# Designing an antibody Fv against a molybdopterin synthase subunit

Our target is the molybdopterin synthase sulfur carrier subunit from Thermoplasmata.

Target sequence: MKVKLRFYSAHREIVGTREMEIEIEEKATIKDVMRKLIERYPGLRELENSTLYSLNHKYAKGDEELKDGDELAIFPPVEGG

Starting Fv, with VH and VL each numbered sequentially: VH: QVQLVQSGAEVKKPGSSVKVSCKASGGTFSGYGISWVRQAPGQGLEWMGWILPVNGFTNYAQKFQGRVIITADESSNTAYMELNSLKSEDTAVYYCAKEEPIYDEESGPLSGFVIAIWGQGTMVTVSS VL: DIVLTQTPLSLPVSLGDQASISCRSSQSLLDSDGNNLLHWYLQKPGQSPKLLIYKVSNRASGVPDRFSGSGSGTDFTLKISRVEAEDLGVYFCSQSIPVLTRTFGAGTKLELK

A model of the two together, with the target as the first chain:
């Protein structure tokens, strides 16, 4: 399955792109994707507990299962002072 | 289509607390943020904070930190704002407002949401 | 917090006049996608505020085309090409930069001379 990821603010800076498409396994959740992203981009680990998600333009918890063609936004709740 | 209906006006004494309710009808809070904004008589709009009902995350304006508690109950489509240690300066109309996604393929969730649907307001008067 | 400064605070007009309202931000309102997260609201007497314009220049549903917005970065303007009686009220600018705080300008009262 293919899912489009969009990154904002600190997450974008760490990943180095505003968007990417990723292949995922069936029944993968948003948090499963975030764990894989942390493996690829270790700098995201510091942001894990301060990450918000939007799935198809609605705020999401992180335990939602992803579907083919979904759009997942990954962003911080607060910019640091 | 969604309407936000707030609880009725309240008169309170200094030092007490108030809890205002905001119920969505004709739609749901699910997946959206709920803001609380107040307006003292003859004054401008003052954002107090908001909640994401989906996970209970809140963020409060610095001015209200420690005095405001915003909660939500997804099952009843109702959000609440509690303001403690009331002072006469807290006399105001209190609005709840639902954030709506901005329709735009390039918008992100933070850049794609705007306060769009407002409740009717709840007058809270604090007098001794 | 981001401070929004509106000028003027009071704008007396005659019906049919062009009106212009300024909003200046203490810091850039550009998000990481290049969008300026500046919005305009109108509050008519005795009513709740209503969204008028979002992201600088996009009219909300049902807003007539005599309303237009412009600007970028820190300086923004709302224009009304021909003021009608239904346009009277208080105009607020607001920002939604992705720190999950919102702020409003102090408001500009559009009123008859």
């Amino acid at each position: 399955m293919k899912v489009k990821l969009r990154f904002y603010s600190a997450h974008r800076e760490i990943v180095g792109t505003r968007e990417m498409e990723i292949e995922i396994e069936e029944k993968a959740t948003i948090k499963d994707v975030m764990r894989k992203l942390i493996e690829r981009y270790p700098g995201l680990r510091e942001l894990e507990n301060s990450t918000l998600y939007s799935l198809n333009h609605k705020y999401a918890k992180g335990d939602e299962e992803l579907k083919d063609g979904d759009e997942l936004a990954i962003f911080p709740p607060v910019e640091g002072g | 289509q969604v309407q936000l209906v707030q609880s009725g006006a309240e008169v309170k004494k200094p030092g007490s607390s108030v809890k205002v309710s905001c119920k969505a009808s004709g739609g749901t809070f699910s997946g959206y943020g709920i803001s609380w904004v107040r307006q003292a008589p003859g004054q401008g709009l003052e954002w107090m904070g908001w909640i994401l009902p989906v996970n209970g995350f809140t963020n409060y304006a610095q001015k209200f930190q420690g005095r405001v508690i915003i909660t939500a109950d997804e099952s009843s489509n109702t959000a609440y704002m509690e303001l403690n240690s009331l002072k006469s300066e807290d006399t105001a109309v209190y609005y709840c407002a639902k954030e709506e996604p901005i329709y735009d393929e390039e918008s992100g969730p933070l850049s794609g949401f705007v306060i769009a649907i407002w409740g009717q307001g709840t007058m809270v008067t604090v007098s001794s | 917090d981001i401070v929004l400064t509106q000028t003027p605070l009071s704008l007396p007009v005659s019906l049919g006049d062009q009106a212009s309202i300024s909003c200046r931000s203490s810091q850039s309102l550009l998000d990481s996608d290049g969008n300026n997260l500046l919005h305009w609201y109108l509050q008519k007497p005795g009513q709740s505020p209503k969204l008028l314009i979002y992201k600088v220049s996009n009219r909300a549903s049902g807003v007539p085309d005599r309303f237009s917005g412009s600007g970028s970065g820190t300086d923004f303007t709302l224009k009304i090409s021909r003021v009608e009686a239904e346009d009277l009220g208080v105009y607020f600018c607001s920002q939604s930069i992705p720190v999950l705080t919102r702020t409003f300008g102090a408001g500009t009262k559009l009123e008859l001379k």

Every structure and binding effect here is a model prediction, not an experimental finding.

## The VH loops and CDR-L1

We begin with VH G31F+V54W+D104T, and predicted affinity is compromised. In the parent, G31 of CDR-H1 makes a backbone hydrogen bond with target Y59, V54 rests against target Y59 and A60, and D104 grazes target H57. The variant has no reliable binding pose, perhaps because two aromatic rings crowd this patch.

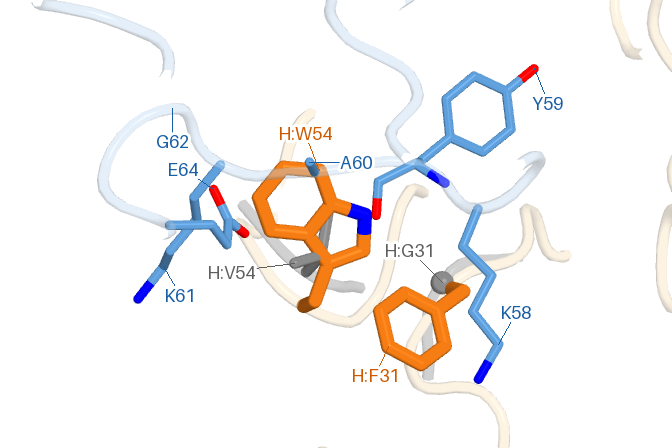
VH G31F+V54W laid onto the parent's pose near target K58, Y59 and A60, with old side chains gray, new ones orange and target residues blue. In every panel, a dashed line is a polar contact in that particular model; only those that persist from model to model count as bonds in the text.

Once VL S32I is introduced, the modelled binder is neither tighter nor weaker. This CDR-L1 serine hydrogen-bonds to the backbone of target S9. Isoleucine instead leans on target Y8 and R12, and its backbone bonds to R12 and R18. The trade seems even, and we keep the parent.

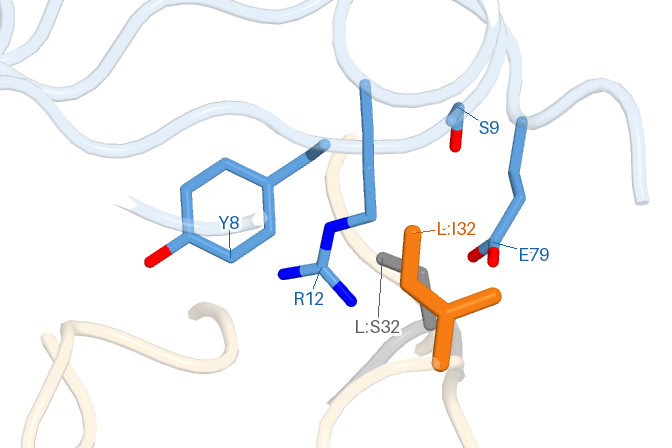
VL S32I beside target Y8, S9 and R12.

With VH F57L+L110W in place, the binder is predicted to outbind the parent. Position 57, in CDR-H2, moves from target P77 to L52. In CDR-H3, L110 meets only target F75, whereas tryptophan reaches Y8, F75, P76, V78 and E79. Its broad ring plausibly covers this largely hydrophobic surface better, though we cannot separate the two substitutions. Both carry forward.

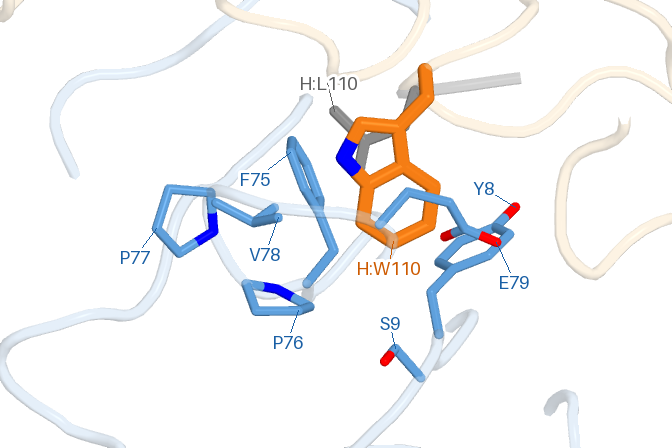
VH L110W among target Y8, F75, P76, V78 and E79.

For VH P101S+Y103V, predicted affinity is greatly improved. P101 only brushes target H57, but serine hydrogen-bonds to its backbone, and valine keeps the tyrosine's contact with that histidine. VH W50, P109 and W110 gain contacts with target Y59, R6 and S54, respectively, although VL S32 loses its bonds to target E79. CDR-H3 may be settling into a better fit. This is our new parent.

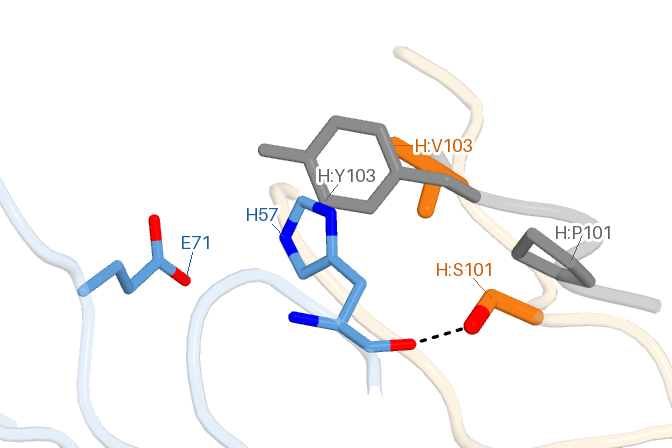
VH P101S+Y103V near target H57.

## Aromatic contacts and the target's arginines

Once we introduce VH Y32T with VL S32D+V99L, the predicted binder is weaker. Threonine gives up the tyrosine's contact with target K58, while leucine keeps the valine's partners, target F75 and P77. The aspartate lands close to target E79, so charge repulsion may add to the cost.

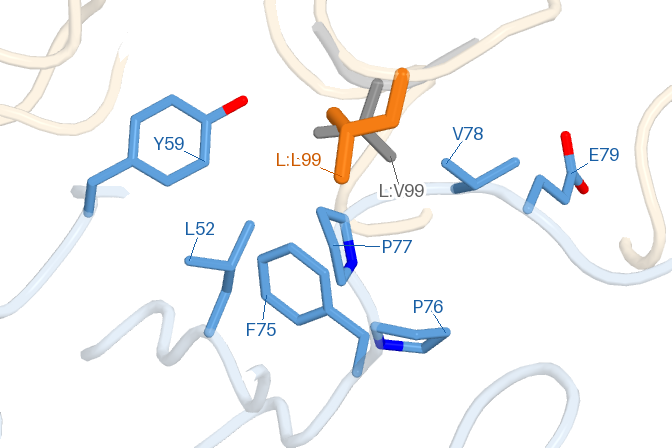
VL V99L near target F75 and P77.

With VH G31D+F113L and VL D31L in place, the binder is expected to fall far short of the parent. No dependable pose emerges. VL D31 hardly meets target E79, but F113 lies against target H57, K58 and Y59, and G31 bonds to Y59. Disturbing those two seems the likelier cause.

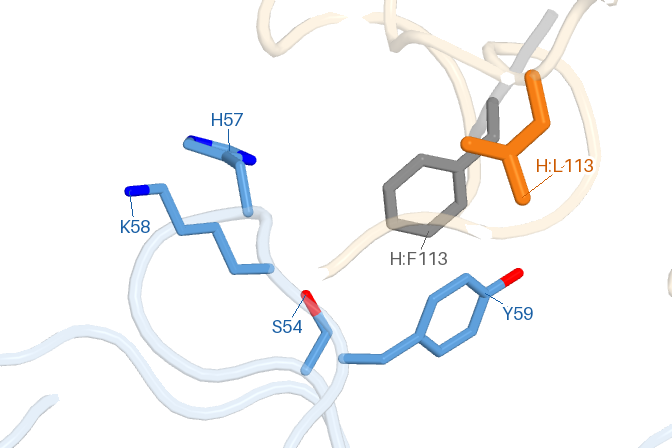
VH F113L beside target H57, K58 and Y59.

Predicted affinity for VH L52V with VL D33I is reduced. Valine still touches target Y59, as leucine does. D33, however, forms salt bridges with target R12 and R18, and isoleucine merely skims target Y8. Removing the arginines' negative partner probably hurts.

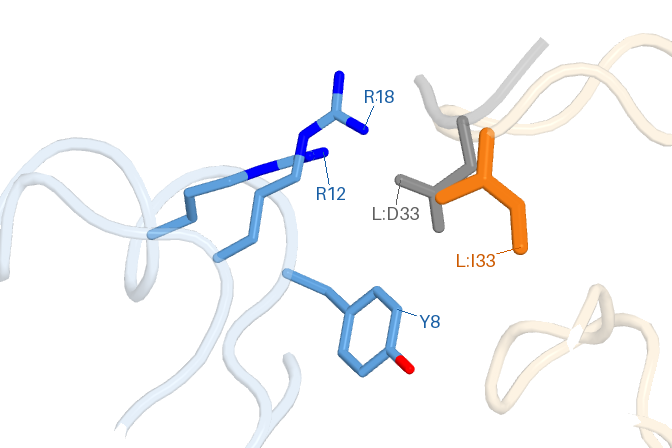
VL D33I with target Y8, R12 and R18.

Once VL S32T+D33Y+P98V is introduced, the modelled binder is weaker. Threonine drifts from the target arginines toward E79 and G80, and valine loses the proline's faint contact with target E79. Tyrosine does settle against target Y8, but the salt bridges are gone again, which suggests that a ring does not make up for the charge.

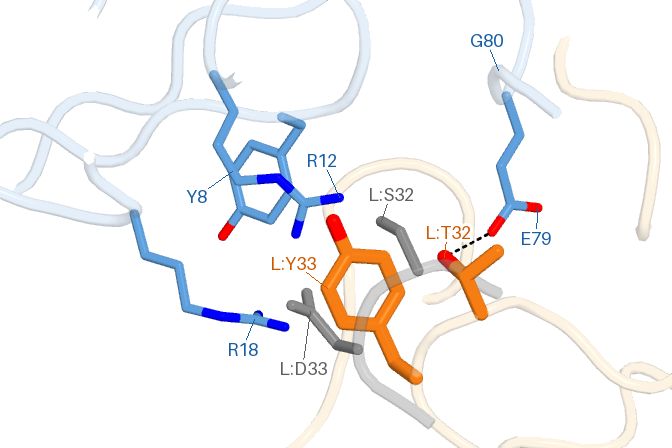
VL S32T+D33Y near target Y8, R12, R18 and E79.

## CDR-L3 and the target's H57 loop

With VH S101A and VL L100Y in place, the binder is predicted to underperform the parent. Alanine still touches target H57 but has no hydroxyl to bond with its backbone. Tyrosine loses the leucine's hold on target P77 and finds no lasting partner. Either loss could matter.

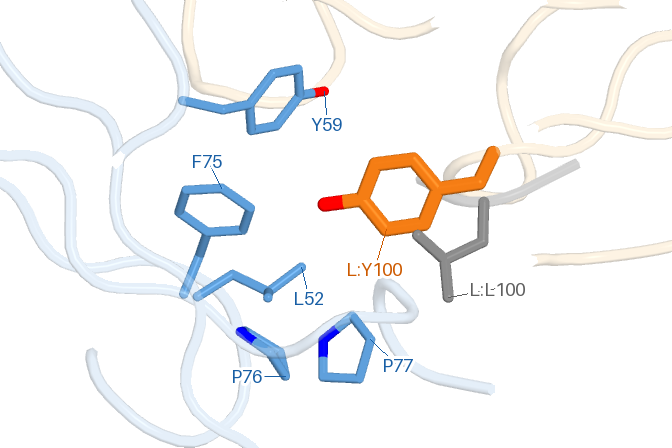
VL L100Y near target P77.

For VH V54K with VL S32T, predicted affinity drops sharply. Lysine keeps the valine's contact with target K61, and threonine gains hydrogen bonds to target E79. These contacts do not readily explain so large a drop, although placing one lysine beside another may be costly.

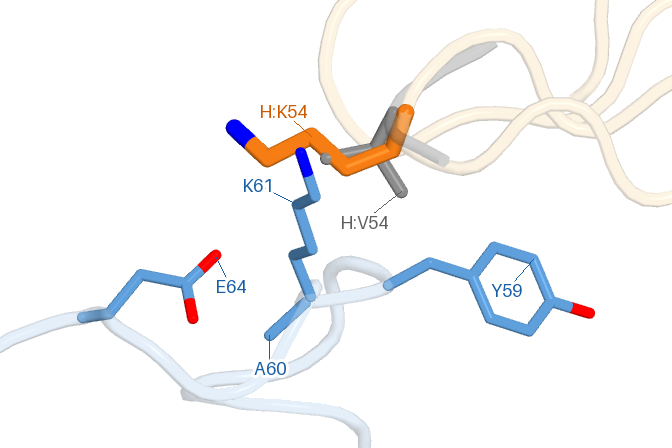
VH V54K beside target Y59 and K61.

Once VH Y32K+F113Y and VL V99W are introduced, the predicted binder is far weaker. We have no trustworthy pose, so we reason from the parent. Lysine replaces a ring lying against target K58, position 113 gains a hydroxyl by the target's H57 loop, and tryptophan may be too large for the valine's place against target F75 and P77.

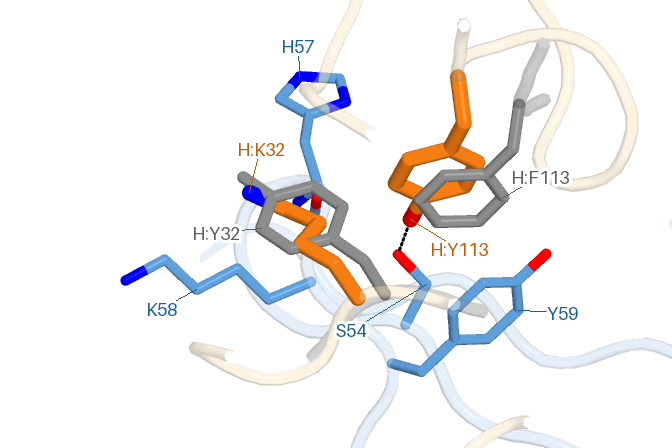
VH Y32K+F113Y near target H57, K58 and Y59.

With VL L100I in place, the binder is expected to outbind the parent. Isoleucine keeps the contact with target P77, adds V78, and makes a backbone-to-backbone hydrogen bond with P77. Neighboring VL V99 also reaches target Y59. Branching nearer the backbone may seat CDR-L3 better, and here we can credit a single substitution. We carry it forward.

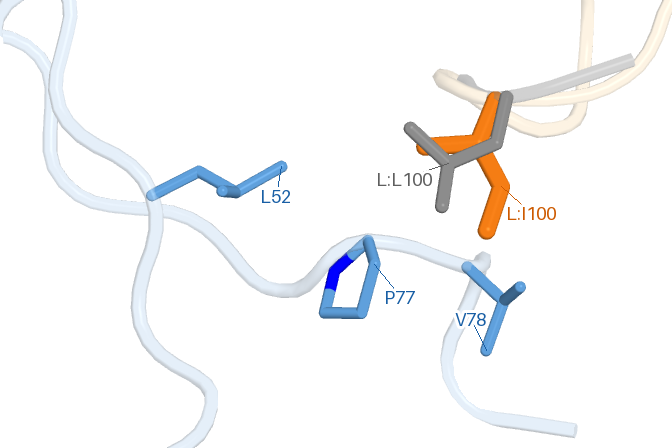
VL L100I beside target P77 and V78.

Predicted affinity for VH A116G with VL I97Y+P98Q is improved. Tyrosine lies against target E79, as isoleucine does. Glutamine loses the proline's light touch on target P77, and position 116 has no lasting target contact either way. VL V99 gains target V78, while I100 loses both V78 and its new hydrogen bond. The contacts leave the gain unexplained, but all three substitutions join the parent.

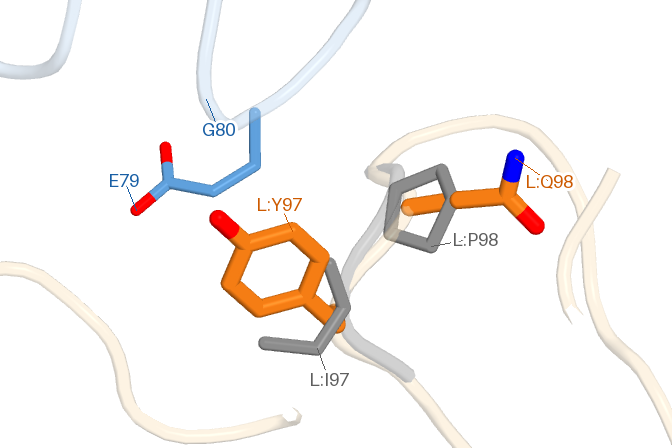
VL I97Y+P98Q near target E79 and G80.

## Around target Y59 and H57

Once VH L52F+E99D and VL S32G are introduced, the modelled binder is much weaker. No convincing pose is found. In the parent, L52 rests on target Y59, E99 just reaches it, and S32 now hydrogen-bonds to target R12 and, through its backbone, R18. Crowding at Y59 or losing the hydroxyl could each contribute.

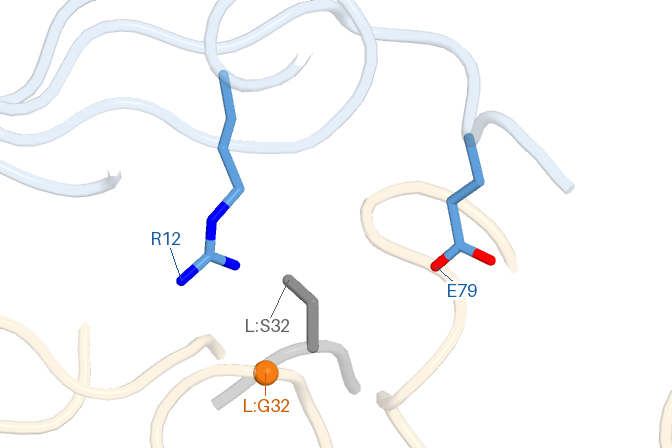
VL S32G near target R12 and E79.

With VH L57D+V103K in place, the binder is predicted to trail the parent by a wide margin. Aspartate loses the leucine's marginal contact with target L52, while lysine still touches target H57. So little contact change hardly explains the result. Perhaps the new charges shed water without finding partners.

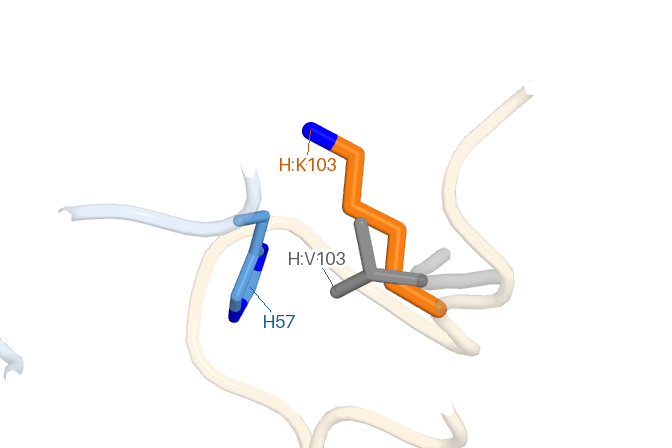
VH V103K beside target H57.

For VH G31S+F113P with VL V99T, predicted affinity is severely compromised. The pose becomes uncertain. Serine replaces the glycine bonded to target Y59, and proline removes the ring spanning target H57 to Y59. Threonine brings a hydroxyl to the valine's nonpolar site against target F75, P77 and V78. Any of these could be responsible.

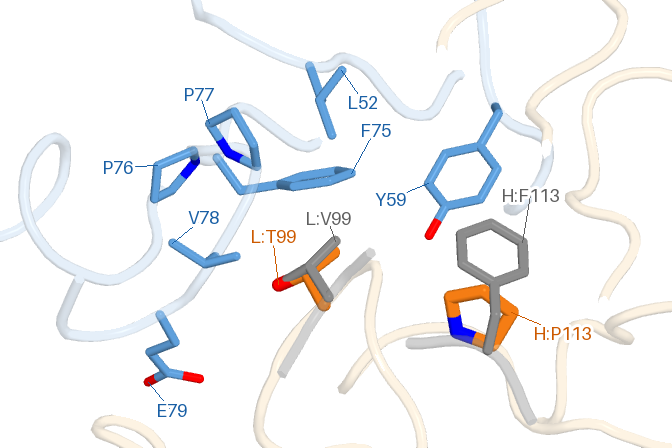
VH F113P and VL V99T near target Y59, F75, P77 and V78.

Once VH G31I+E99I and VL Y97F are introduced, the binder is expected to be far weaker. Again the pose is unreliable. E99 only grazes target Y59, and phenylalanine retains the ring that meets target E79. That makes the glycine a suspect, since its backbone bond to Y59 may leave no room for a side chain.

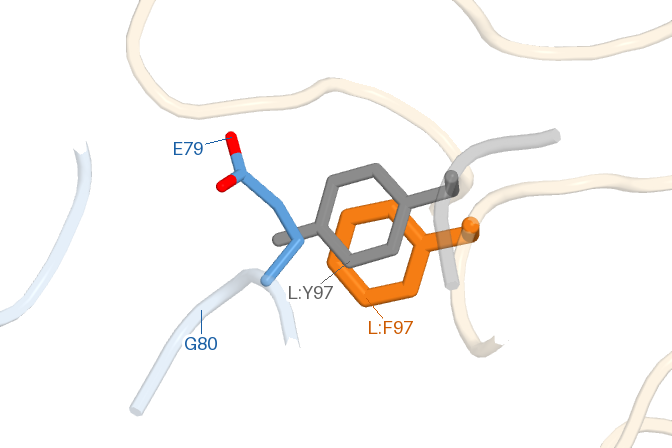
VL Y97F laid onto the parent's pose near target E79 and G80.

## What the target wants

The best design carries VH F57L+P101S+Y103V+L110W+A116G and VL I97Y+P98Q+L100I. It has a confidently modelled interface and is predicted to bind far better than the starting Fv.

Final Fv: VH: QVQLVQSGAEVKKPGSSVKVSCKASGGTFSGYGISWVRQAPGQGLEWMGWILPVNGLTNYAQKFQGRVIITADESSNTAYMELNSLKSEDTAVYYCAKEESIVDEESGPWSGFVIGIWGQGTMVTVSS VL: DIVLTQTPLSLPVSLGDQASISCRSSQSLLDSDGNNLLHWYLQKPGQSPKLLIYKVSNRASGVPDRFSGSGSGTDFTLKISRVEAEDLGVYFCSQSYQVITRTFGAGTKLELK

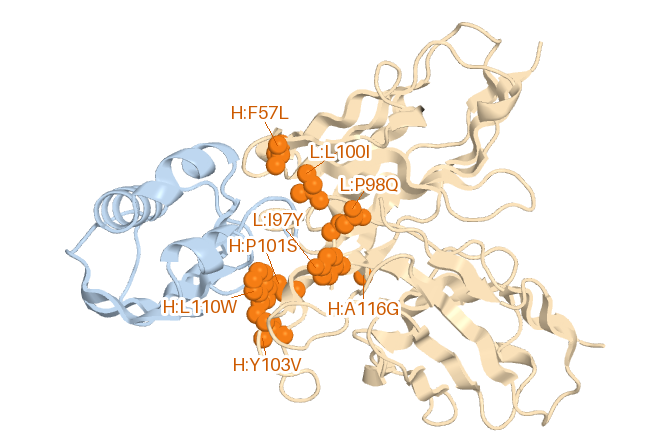
The whole final complex, with the target pale blue, the binder pale orange and side chains that differ from the start as orange spheres.

Along target H57 to Y59, the predictions favor glycine at VH 31, aromatic rings at VH 32, 50 and 113, aliphatic side chains at VH 52, 54 and 103, and a serine at VH 101 to bond with the backbone of H57. Over target Y8 and F75, they favor the broad tryptophan at VH 110.

On the VL side, they favor compact branched side chains, V99 and I100, against target F75, P77 and V78, with Y97 beside target E79. Target R12 and R18 call for the negative charge of VL D33, while VL 32 tolerates serine or isoleucine.

The predictions argue against replacing VH G31 or F113, since every variant that does so loses a reliable pose. They also disfavor removing the charge at VL 33, adding bulk at VL 99 or 100, and placing like charges beside target K58, K61 or E79. Most of these lessons come from combined substitutions, so each position's individual role remains an inference.